Side-chain replacements in a minibinder against a Paraburkholderia PRC-barrel protein

The starting design is a helical minibinder of 92 residues, modelled with its first and third helices against a PRC-barrel domain-containing protein from Paraburkholderia. All structures here are computed, and each effect on binding is a judgement of a predicted interface, not a measurement.

Target sequence: MRPLNHGNGSRIDESRGKTVGAIDRQMPAVMPTSTFAGVSVISVDGNDVGRVLEIMVDMRDGRIVYVVLAEGEFLGTCLTLRAIPWSALTLDIANECFRLDMSAQQIRDAPAFDGDNWPSMADAAWGQRMHKYYNRPPY

Starting binder: SERLENEQKKGEIVVYQLLRHGEPADEIVRAMREMAEESVDPVEFLRYILEKVRVYIDYLKRKGGGNEHKIRVLEEIVRRLEEVLAEAERRQ

Backbone model:
């Protein structure tokens, strides 16, 4: 009698040469997006560079495409917003944060917008510019 | 504490997010009450949120430009959260 084996999922982790989003085997496979609201993003040099404001989904296929990072005073003055490709982020469950393999200065120099002037995130040229900055293939 | 500071920042962005989504004042107040109940210091959590909302109201009034509805929603949130804070203070 041969035992049934469902342990064939190990190859997913071997694609970690590029960050592919928030995949962690200790995390439930399905999560409410509200779980991510206010979660810090930590630069490679260990700095808190902002917090998650929104998770942007491409409604054509249901894929998460961007995280909108907010930096500054959230209630009061100008807020600096940045759209980070989902594939550039790694979820760190133990520290309850996202990590981005860029320095704080590189993130500060990234394309930004304010709360009153959101870009057209479906625009292909804009999307290509964002993914190029973060060194990720376009969705 | 560092834990309280994190709770306060999360509360601040949640208020901002729910306002952007067009949530009514009662839902935003409910969210803040729930966060305060789980906070290590409900009184200081609520004081921080109230201060930030008041600052935002002042900013919007100075900015002008058709923010009157948003300001009215925020003023209701302040009124409601002042009641929640008073309840939390009585429980100390």
């Amino acid at each position: 009698m041969r035992p049934l084996n469902h342990g064939n999922g190990s190859r997913i982790d071997e694609s970690r040469g590029k960050t592919v989003g928030a995949i962690d085997r200790q995390m439930p496979a399905v999560m409410p997006t509200s779980t991510f609201a206010g979660v810090s993003v930590i630069s490679v040099d260990g700095n808190d560079v902002g917090r998650v404001l929104e998770i942007m989904v491409d409604m054509r296929d249901g894929r998460i495409v961007y995280v909108v990072l907010a930096e500054g005073e959230f209630l009061g003055t100008c807020l600096t917003l940045r759209a980070i490709p989902w594939s550039a982020l790694t979820l760190d469950i133990a520290n309850e944060c996202f990590r981005l393999d860029m320095s704080a200065q590189q993130i500060r120099d990234a394309p930004a917008f304010d709360g009153d002037n959101w870009p057209s995130m479906a625009d292909a040229a804009w999307g290509q510019r964002m993914h190029k900055y973060y060194n990720r293939p376009p969705y | 504490s560092e834990r309280l500071e994190n709770e306060q920042k999360k509360g601040e962005i949640v208020v901002y997010q729910l306002l952007r989504h067009g949530e009514p004042a009662d839902e935003i107040v409910r969210a803040m009450r729930e966060m305060a109940e789980e906070s290590v210091d409900p009184v200081e959590f609520l004081r921080y949120i109230l201060e930030k909302v008041r600052v935002y109201i002042d900013y919007l009034k100075r900015k002008g430009g058709g923010n009157e509805h948003k300001i009215r929603v925020l003023e209701e949130i302040v009124r409601r959260l002042e009641e929640v804070l008073a309840e939390a203070e009585r429980r100390q």

Helix 1 supplies most of the contacts. It lies across the target's strand residues Gly38, Arg51, Leu53 and Glu54, meets the loop residues Phe74 and Leu75, and reaches Trp118. Helix 3 touches Leu75 and Thr77 and forms a salt bridge from its Lys63 to the target's Asp116. Every replacement is made in the binder, and each mutant is built on and compared with the running best, initially the starting design.

1. Gln17→Trp replaces a helix 1 residue that hydrogen-bonds to the backbone of the target's Leu53. The mutant is predicted to bind the target far worse. The tryptophan keeps the hydrogen bond and rests against Leu53, but the binder's Ile13 loses its own contact with that residue. The rigid ring probably crowds the helix, gaining its contact at a neighbour's expense.

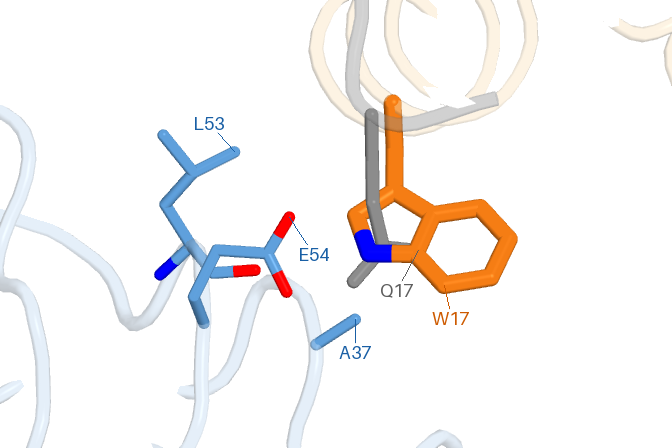
Gln17→Trp beside the target's Ala37, Leu53 and Glu54, with the old side chain in gray, the new one in orange and target residues in blue. Throughout, dashed lines are the polar contacts of just the one model drawn; a bond that most other predictions lack is treated as absent in the text.

2. Lys10→Met changes a helix 1 side chain that lies against the target's Gly38. For predicted binding, the replacement is very harmful. Methionine still covers Gly38, yet the binder's Ile13 no longer packs against Leu53, nor its His21 against Glu54. Losing the charged tip may alter how the helix settles, although the local contacts do not show why.

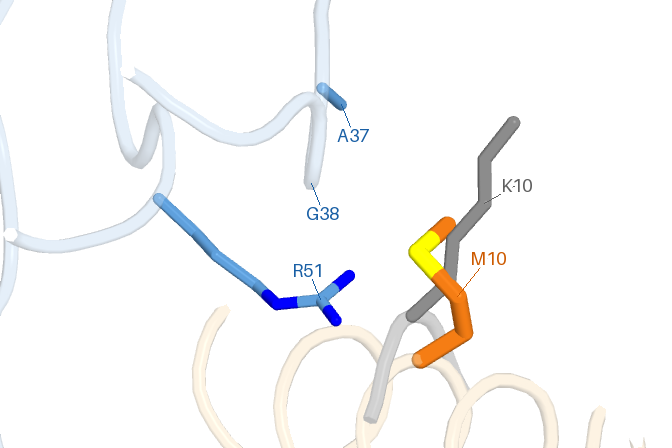
Lys10→Met near the target's Ala37, Gly38 and Arg51.

3. Ile13→Trp/Val55→Tyr enlarges two residues. Ile13, in the middle of helix 1, sits among the target's Gly38, Arg51, Leu53 and Phe74, while Val55 on helix 3 only grazes Leu75 and Gly76. The pair is a predicted setback. Trp13 trades Arg51 for Ala37 and hydrogen-bonds to the Leu53 backbone, Tyr55 reaches Thr77, and the binder's Gln17 gains a hydrogen bond to Glu54. However, Asn6 loses its hydrogen bond to the target's Arg51, His21 loses its bond to Glu54, and Arg20 leaves Trp118. Bulk in the middle may unseat both ends of helix 1, though either replacement could be responsible.

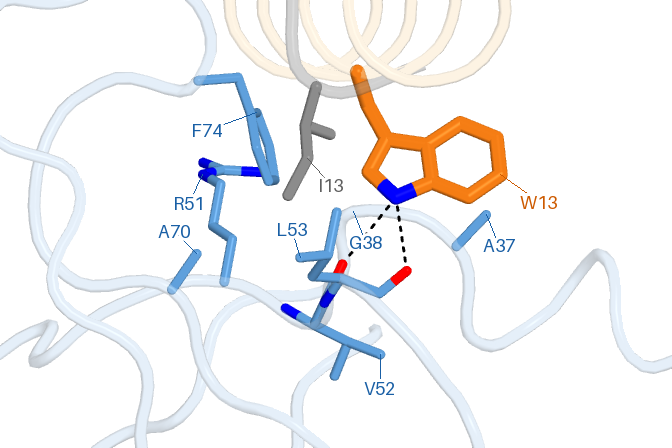
Ile13→Trp among the target's Ala37, Gly38, Arg51, Leu53 and Phe74.

4. Lys9→Phe/Tyr56→Met alters a helix 1 lysine lying along the target's Arg51 and a helix 3 tyrosine resting on Leu75. In short, the predicted binding is much worse. The mutant cannot be placed on the target with any confidence, so there are no reliable new contacts to explain the loss or to divide it between the replacements.

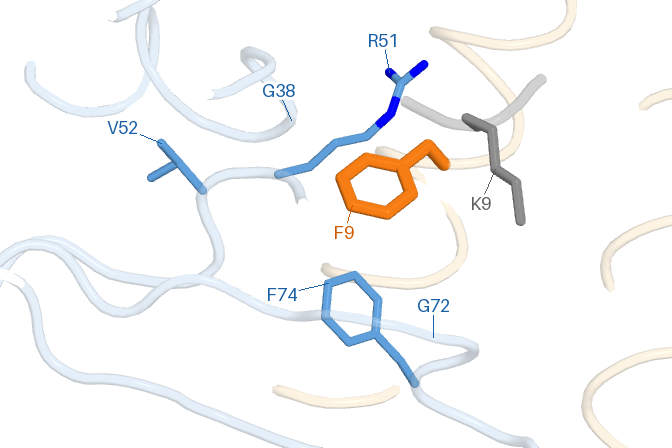
Lys9→Phe near the target's Gly38, Arg51 and Phe74.

5. Asn6→Trp/His21→Asp changes both ends of the helix 1 contact face, where Asn6 hydrogen-bonds to the target's Arg51 and His21 packs against and hydrogen-bonds to Glu54. Together they make the binder's modelled binding far weaker. Trp6 merely brushes Gly38, and Asp21 holds no lasting contact. The binder shifts, separating its Ile13 from Leu53, Tyr16 from Leu75 and Arg20 from Trp118. Two polar anchors disappear at once, and the aspartate may also be repelled by Glu54.

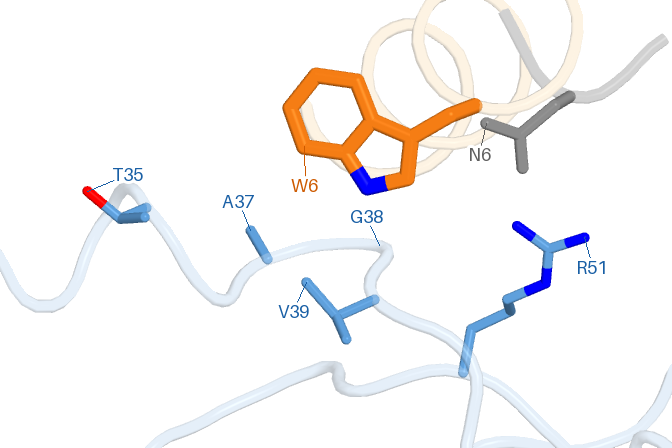
Asn6→Trp near the target's Gly38, Val39 and Arg51.

6. Tyr59→Leu replaces a helix 3 ring that leans on the target's Thr77. For predicted binding, the change is essentially inconsequential. Leucine touches the adjacent Gly76 instead, which suggests that this part of the loop has no particular need for a ring or a hydroxyl. Tyr59 stays in the running best.

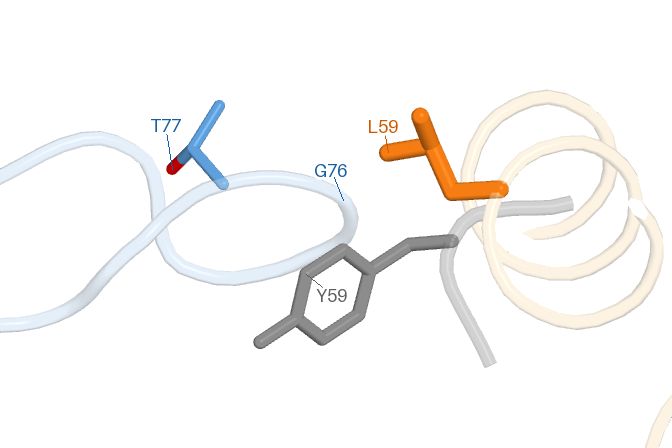
Tyr59→Leu beside the target's Gly76 and Thr77.

7. Arg20→Tyr removes a helix 1 arginine that forms a salt bridge with the target's Glu54 and lies against Trp118. The computed result is a large setback. Tyrosine keeps the Trp118 contact but cannot form the salt bridge, and the binder's Tyr16 comes away from Leu75. A positive charge near Glu54 seems to be worth more than an aromatic partner for the tryptophan.

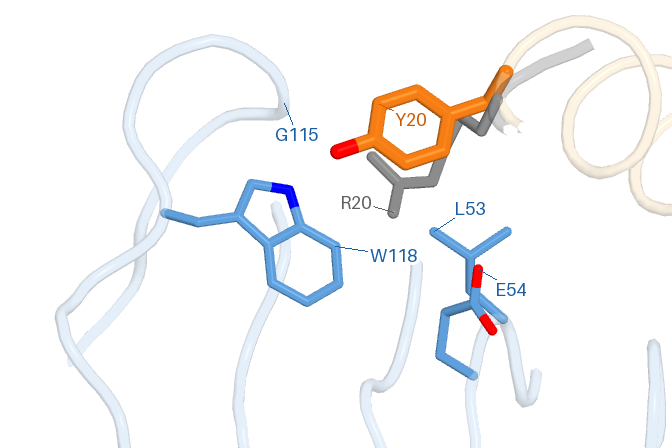
Arg20→Tyr near the target's Glu54, Gly115 and Trp118.

8. Asn6→Asp puts a negative charge on the helix 1 residue that hydrogen-bonds to the target's Arg51. In a word, predicted binding is better. The hydrogen bond becomes a salt bridge. Aspartate has nearly the same shape as asparagine, so it probably adds attraction to the arginine without requiring the helix to move. This mutant becomes the running best.

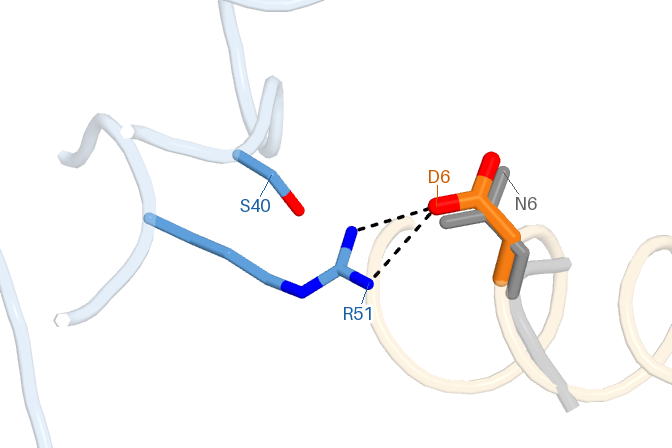
Asn6→Asp beside the target's Ser40 and Arg51.

9. Ile13→Val/Gln17→Arg changes two residues a helical turn apart. In the running best, Ile13 contacts the target's Gly38, Arg51, Leu53 and Phe74, and Gln17 touches Leu53 and hydrogen-bonds to its backbone. The mutant is expected to bind the target better. Val13 gives up only Leu53. Arg17 keeps the glutamine's interactions and also packs against Glu54 and forms a salt bridge with it, while the binder's Tyr16 gains contact with Phe74. The charge pair is a plausible cause, and a smaller residue 13 may let the helix settle, but neither replacement is tested alone. Both are carried forward.

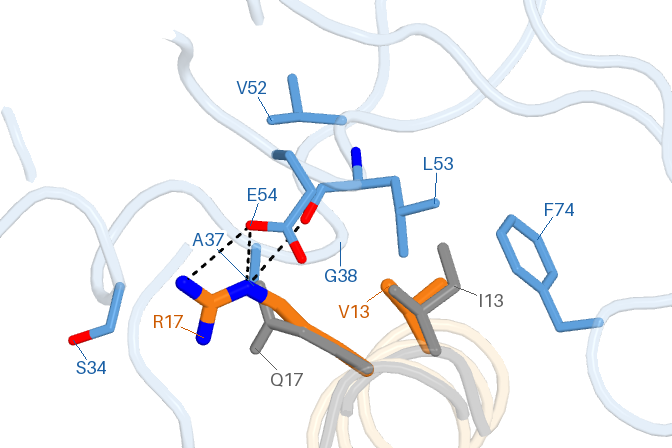
Ile13→Val/Gln17→Arg with the target's Gly38, Leu53, Glu54 and Phe74.

10. Tyr56→Phe takes the hydroxyl off a helix 3 ring that now rests on the target's Leu75 and Gly76. The effect on predicted binding is negligible. Phenylalanine keeps Leu75 and loses Gly76, so the useful part of this residue is probably its hydrophobic ring. The running best keeps the tyrosine.

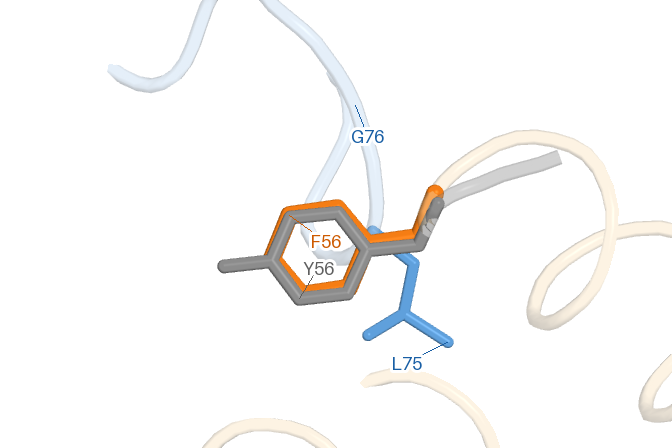
Tyr56→Phe beside the target's Leu75 and Gly76.

11. Lys10→Arg exchanges one positive side chain for another over the target's Gly38. By prediction, this is a neutral change, and it is not kept. Arginine retains Gly38 and adds a hydrogen bond to the backbone of Thr35, and the binder's Val13 picks up Leu53, all without a clear gain. Set beside the methionine mutant, this suggests that the position favors a long, positive residue, even though no salt bridge is seen.

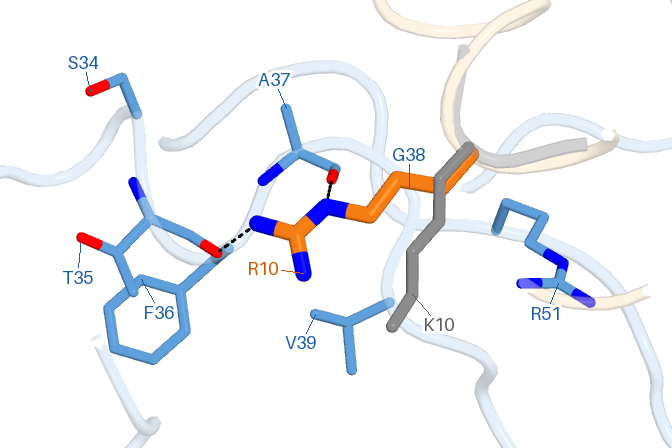
Lys10→Arg near the target's Thr35, Ala37 and Gly38.

12. Ala31→Leu enlarges a helix 2 residue that has no consistent contact with the target. Predicted binding is, in a word, unchanged. Leucine finds no stable partner either, presumably because the position lies outside the contact face. The running best retains Ala31.

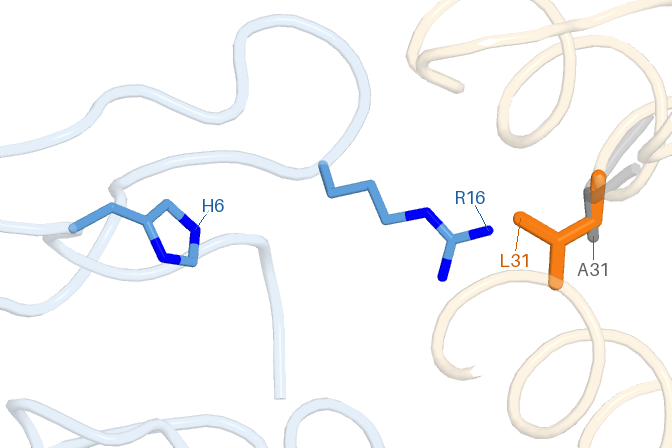
Ala31→Leu, shown with the target's His6 and Arg16.

13. Lys10→Tyr/Glu12→Asn removes two charges from helix 1. Lys10 covers the target's Gly38, while Glu12 packs against Phe74 and Leu75, hydrogen-bonds to the Phe74 backbone and sits near the like-charged Glu73. The mutant is predicted to bind far more weakly. Tyr10 stays on Gly38, but Asn12 keeps only its packing against Phe74. The binder moves, and its Lys9 and Val13 both lose Phe74. Its new contacts, from Val13 to Leu53, Arg17 to Ala37 and Lys63 to Asp116, do not compensate. Any relief from repulsion is apparently outweighed by a looser hold on the loop, the loss of charge at position 10, or both.

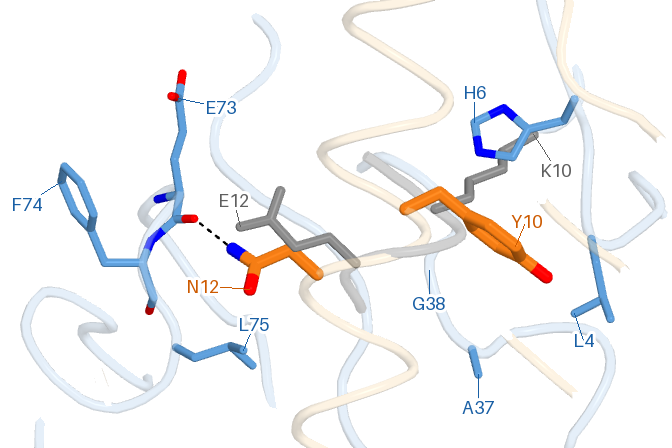
Lys10→Tyr/Glu12→Asn with the target's Gly38, Glu73, Phe74 and Leu75.

14. Tyr16→Leu shrinks the helix 1 residue that fills a hydrophobic patch formed by the target's Leu53, Phe74 and Leu79. For modelled binding, the replacement is beneficial. Leucine keeps those partners, and the binder's Val13 regains Leu53. The target's Glu73 is no longer close to the binder's Glu12, although it also loses a salt bridge with Lys52. A compact aliphatic side chain probably fits the patch more easily than the ring does. Leu16 joins the running best.

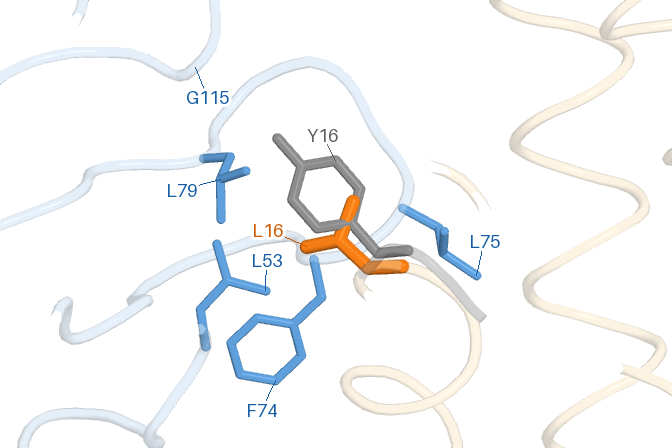
Tyr16→Leu among the target's Leu53, Phe74, Leu75 and Leu79.

15. Leu16→Ser/His21→Phe replaces the leucine on the target's Leu53, Phe74 and Leu79, together with the histidine that hydrogen-bonds to Glu54. The prediction is a major setback. Ser16 touches Phe74 and hydrogen-bonds to its backbone but abandons both leucines, and Phe21 scarcely reaches Glu54. The binder's Lys10 gains Val39, but Glu12 loses its hydrogen bond to the Leu75 backbone, Val13 leaves Leu53 and Arg20 leaves Trp118. Each replacement looks mismatched, with a small polar residue on a hydrophobic patch and a nonpolar ring beside an acid, and their effects cannot be separated.

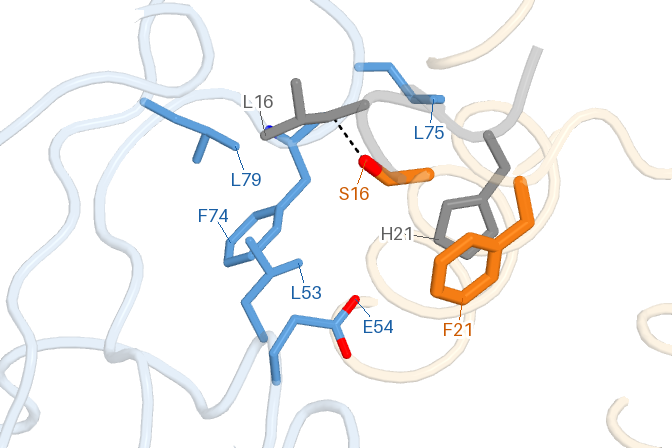
Leu16→Ser/His21→Phe with the target's Leu53, Glu54, Phe74 and Leu79.

16. Arg17→Lys/Arg20→Glu changes two helix 1 arginines. Arg17 lies against the target's Ser34, Leu53 and Glu54, with a hydrogen bond to the Leu53 backbone and a salt bridge to Glu54, while Arg20 now contacts only Trp118. Predicted binding is plainly worse. Lys17 merely packs against Glu54, Glu20 has no persistent partner, and the binder's Leu16 loses Leu79. Lysine may be unable to engage backbone and carboxylate together as arginine does, and a glutamate near Glu54 may add repulsion, so either could account for the loss.

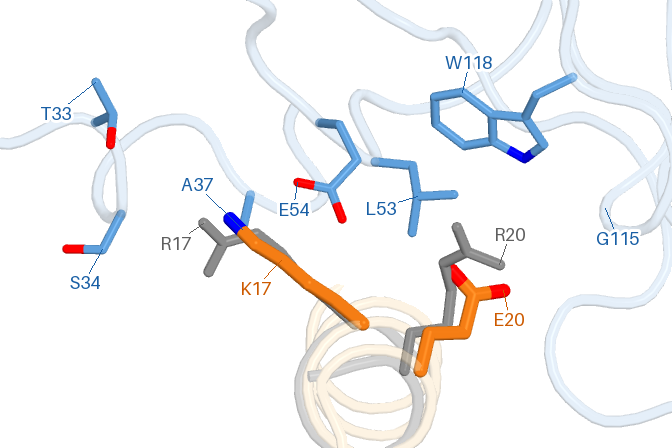
Arg17→Lys/Arg20→Glu with the target's Ser34, Leu53, Glu54 and Trp118.

The best design overall is mutant 14, which carries Asn6→Asp/Ile13→Val/Tyr16→Leu/Gln17→Arg. It is predicted to bind far better than the starting design, with a confidently modelled interface that also includes a salt bridge from the binder's Arg3 to the target's Glu96.

Final binder: SERLEDEQKKGEVVVLRLLRHGEPADEIVRAMREMAEESVDPVEFLRYILEKVRVYIDYLKRKGGGNEHKIRVLEEIVRRLEEVLAEAERRQ

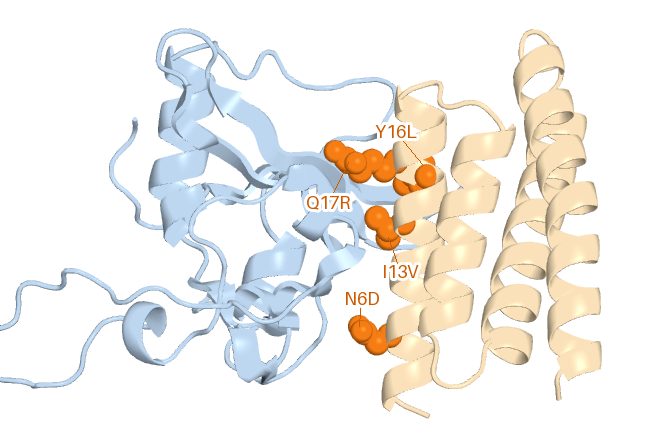
The whole final complex, with the target in pale blue, the binder in pale orange and the side chains that differ from the start as orange spheres.

For this target, the predictions favor a helix with a compact hydrophobic centre and matched charges at either end. Leucine at binder position 16 suits the target's Leu53, Phe74 and Leu79. Valine at 13 fits between Gly38 and Phe74, though its benefit is seen only together with Arg17. At one end, aspartate at 6 pairs with the target's Arg51. At the other, arginine at 17 engages Glu54 and the Leu53 backbone, with His21 also on Glu54 and Arg20 on Trp118. Position 10 appears to need lysine or arginine. The binder's Lys9, Glu12 and His21 are worth retaining, although the evidence for each comes only from double mutants.

On helix 3, tyrosine or phenylalanine at 56 and tyrosine or leucine at 59 serve about equally in the models. The predictions argue against tryptophan at 17 and tyrosine at 20 and, less directly, against bulky rings at 6 and 13, a small polar residue at 16, and acids facing the target's Glu54. A new contact tends to be a poor trade when it displaces those already holding helix 1 in place.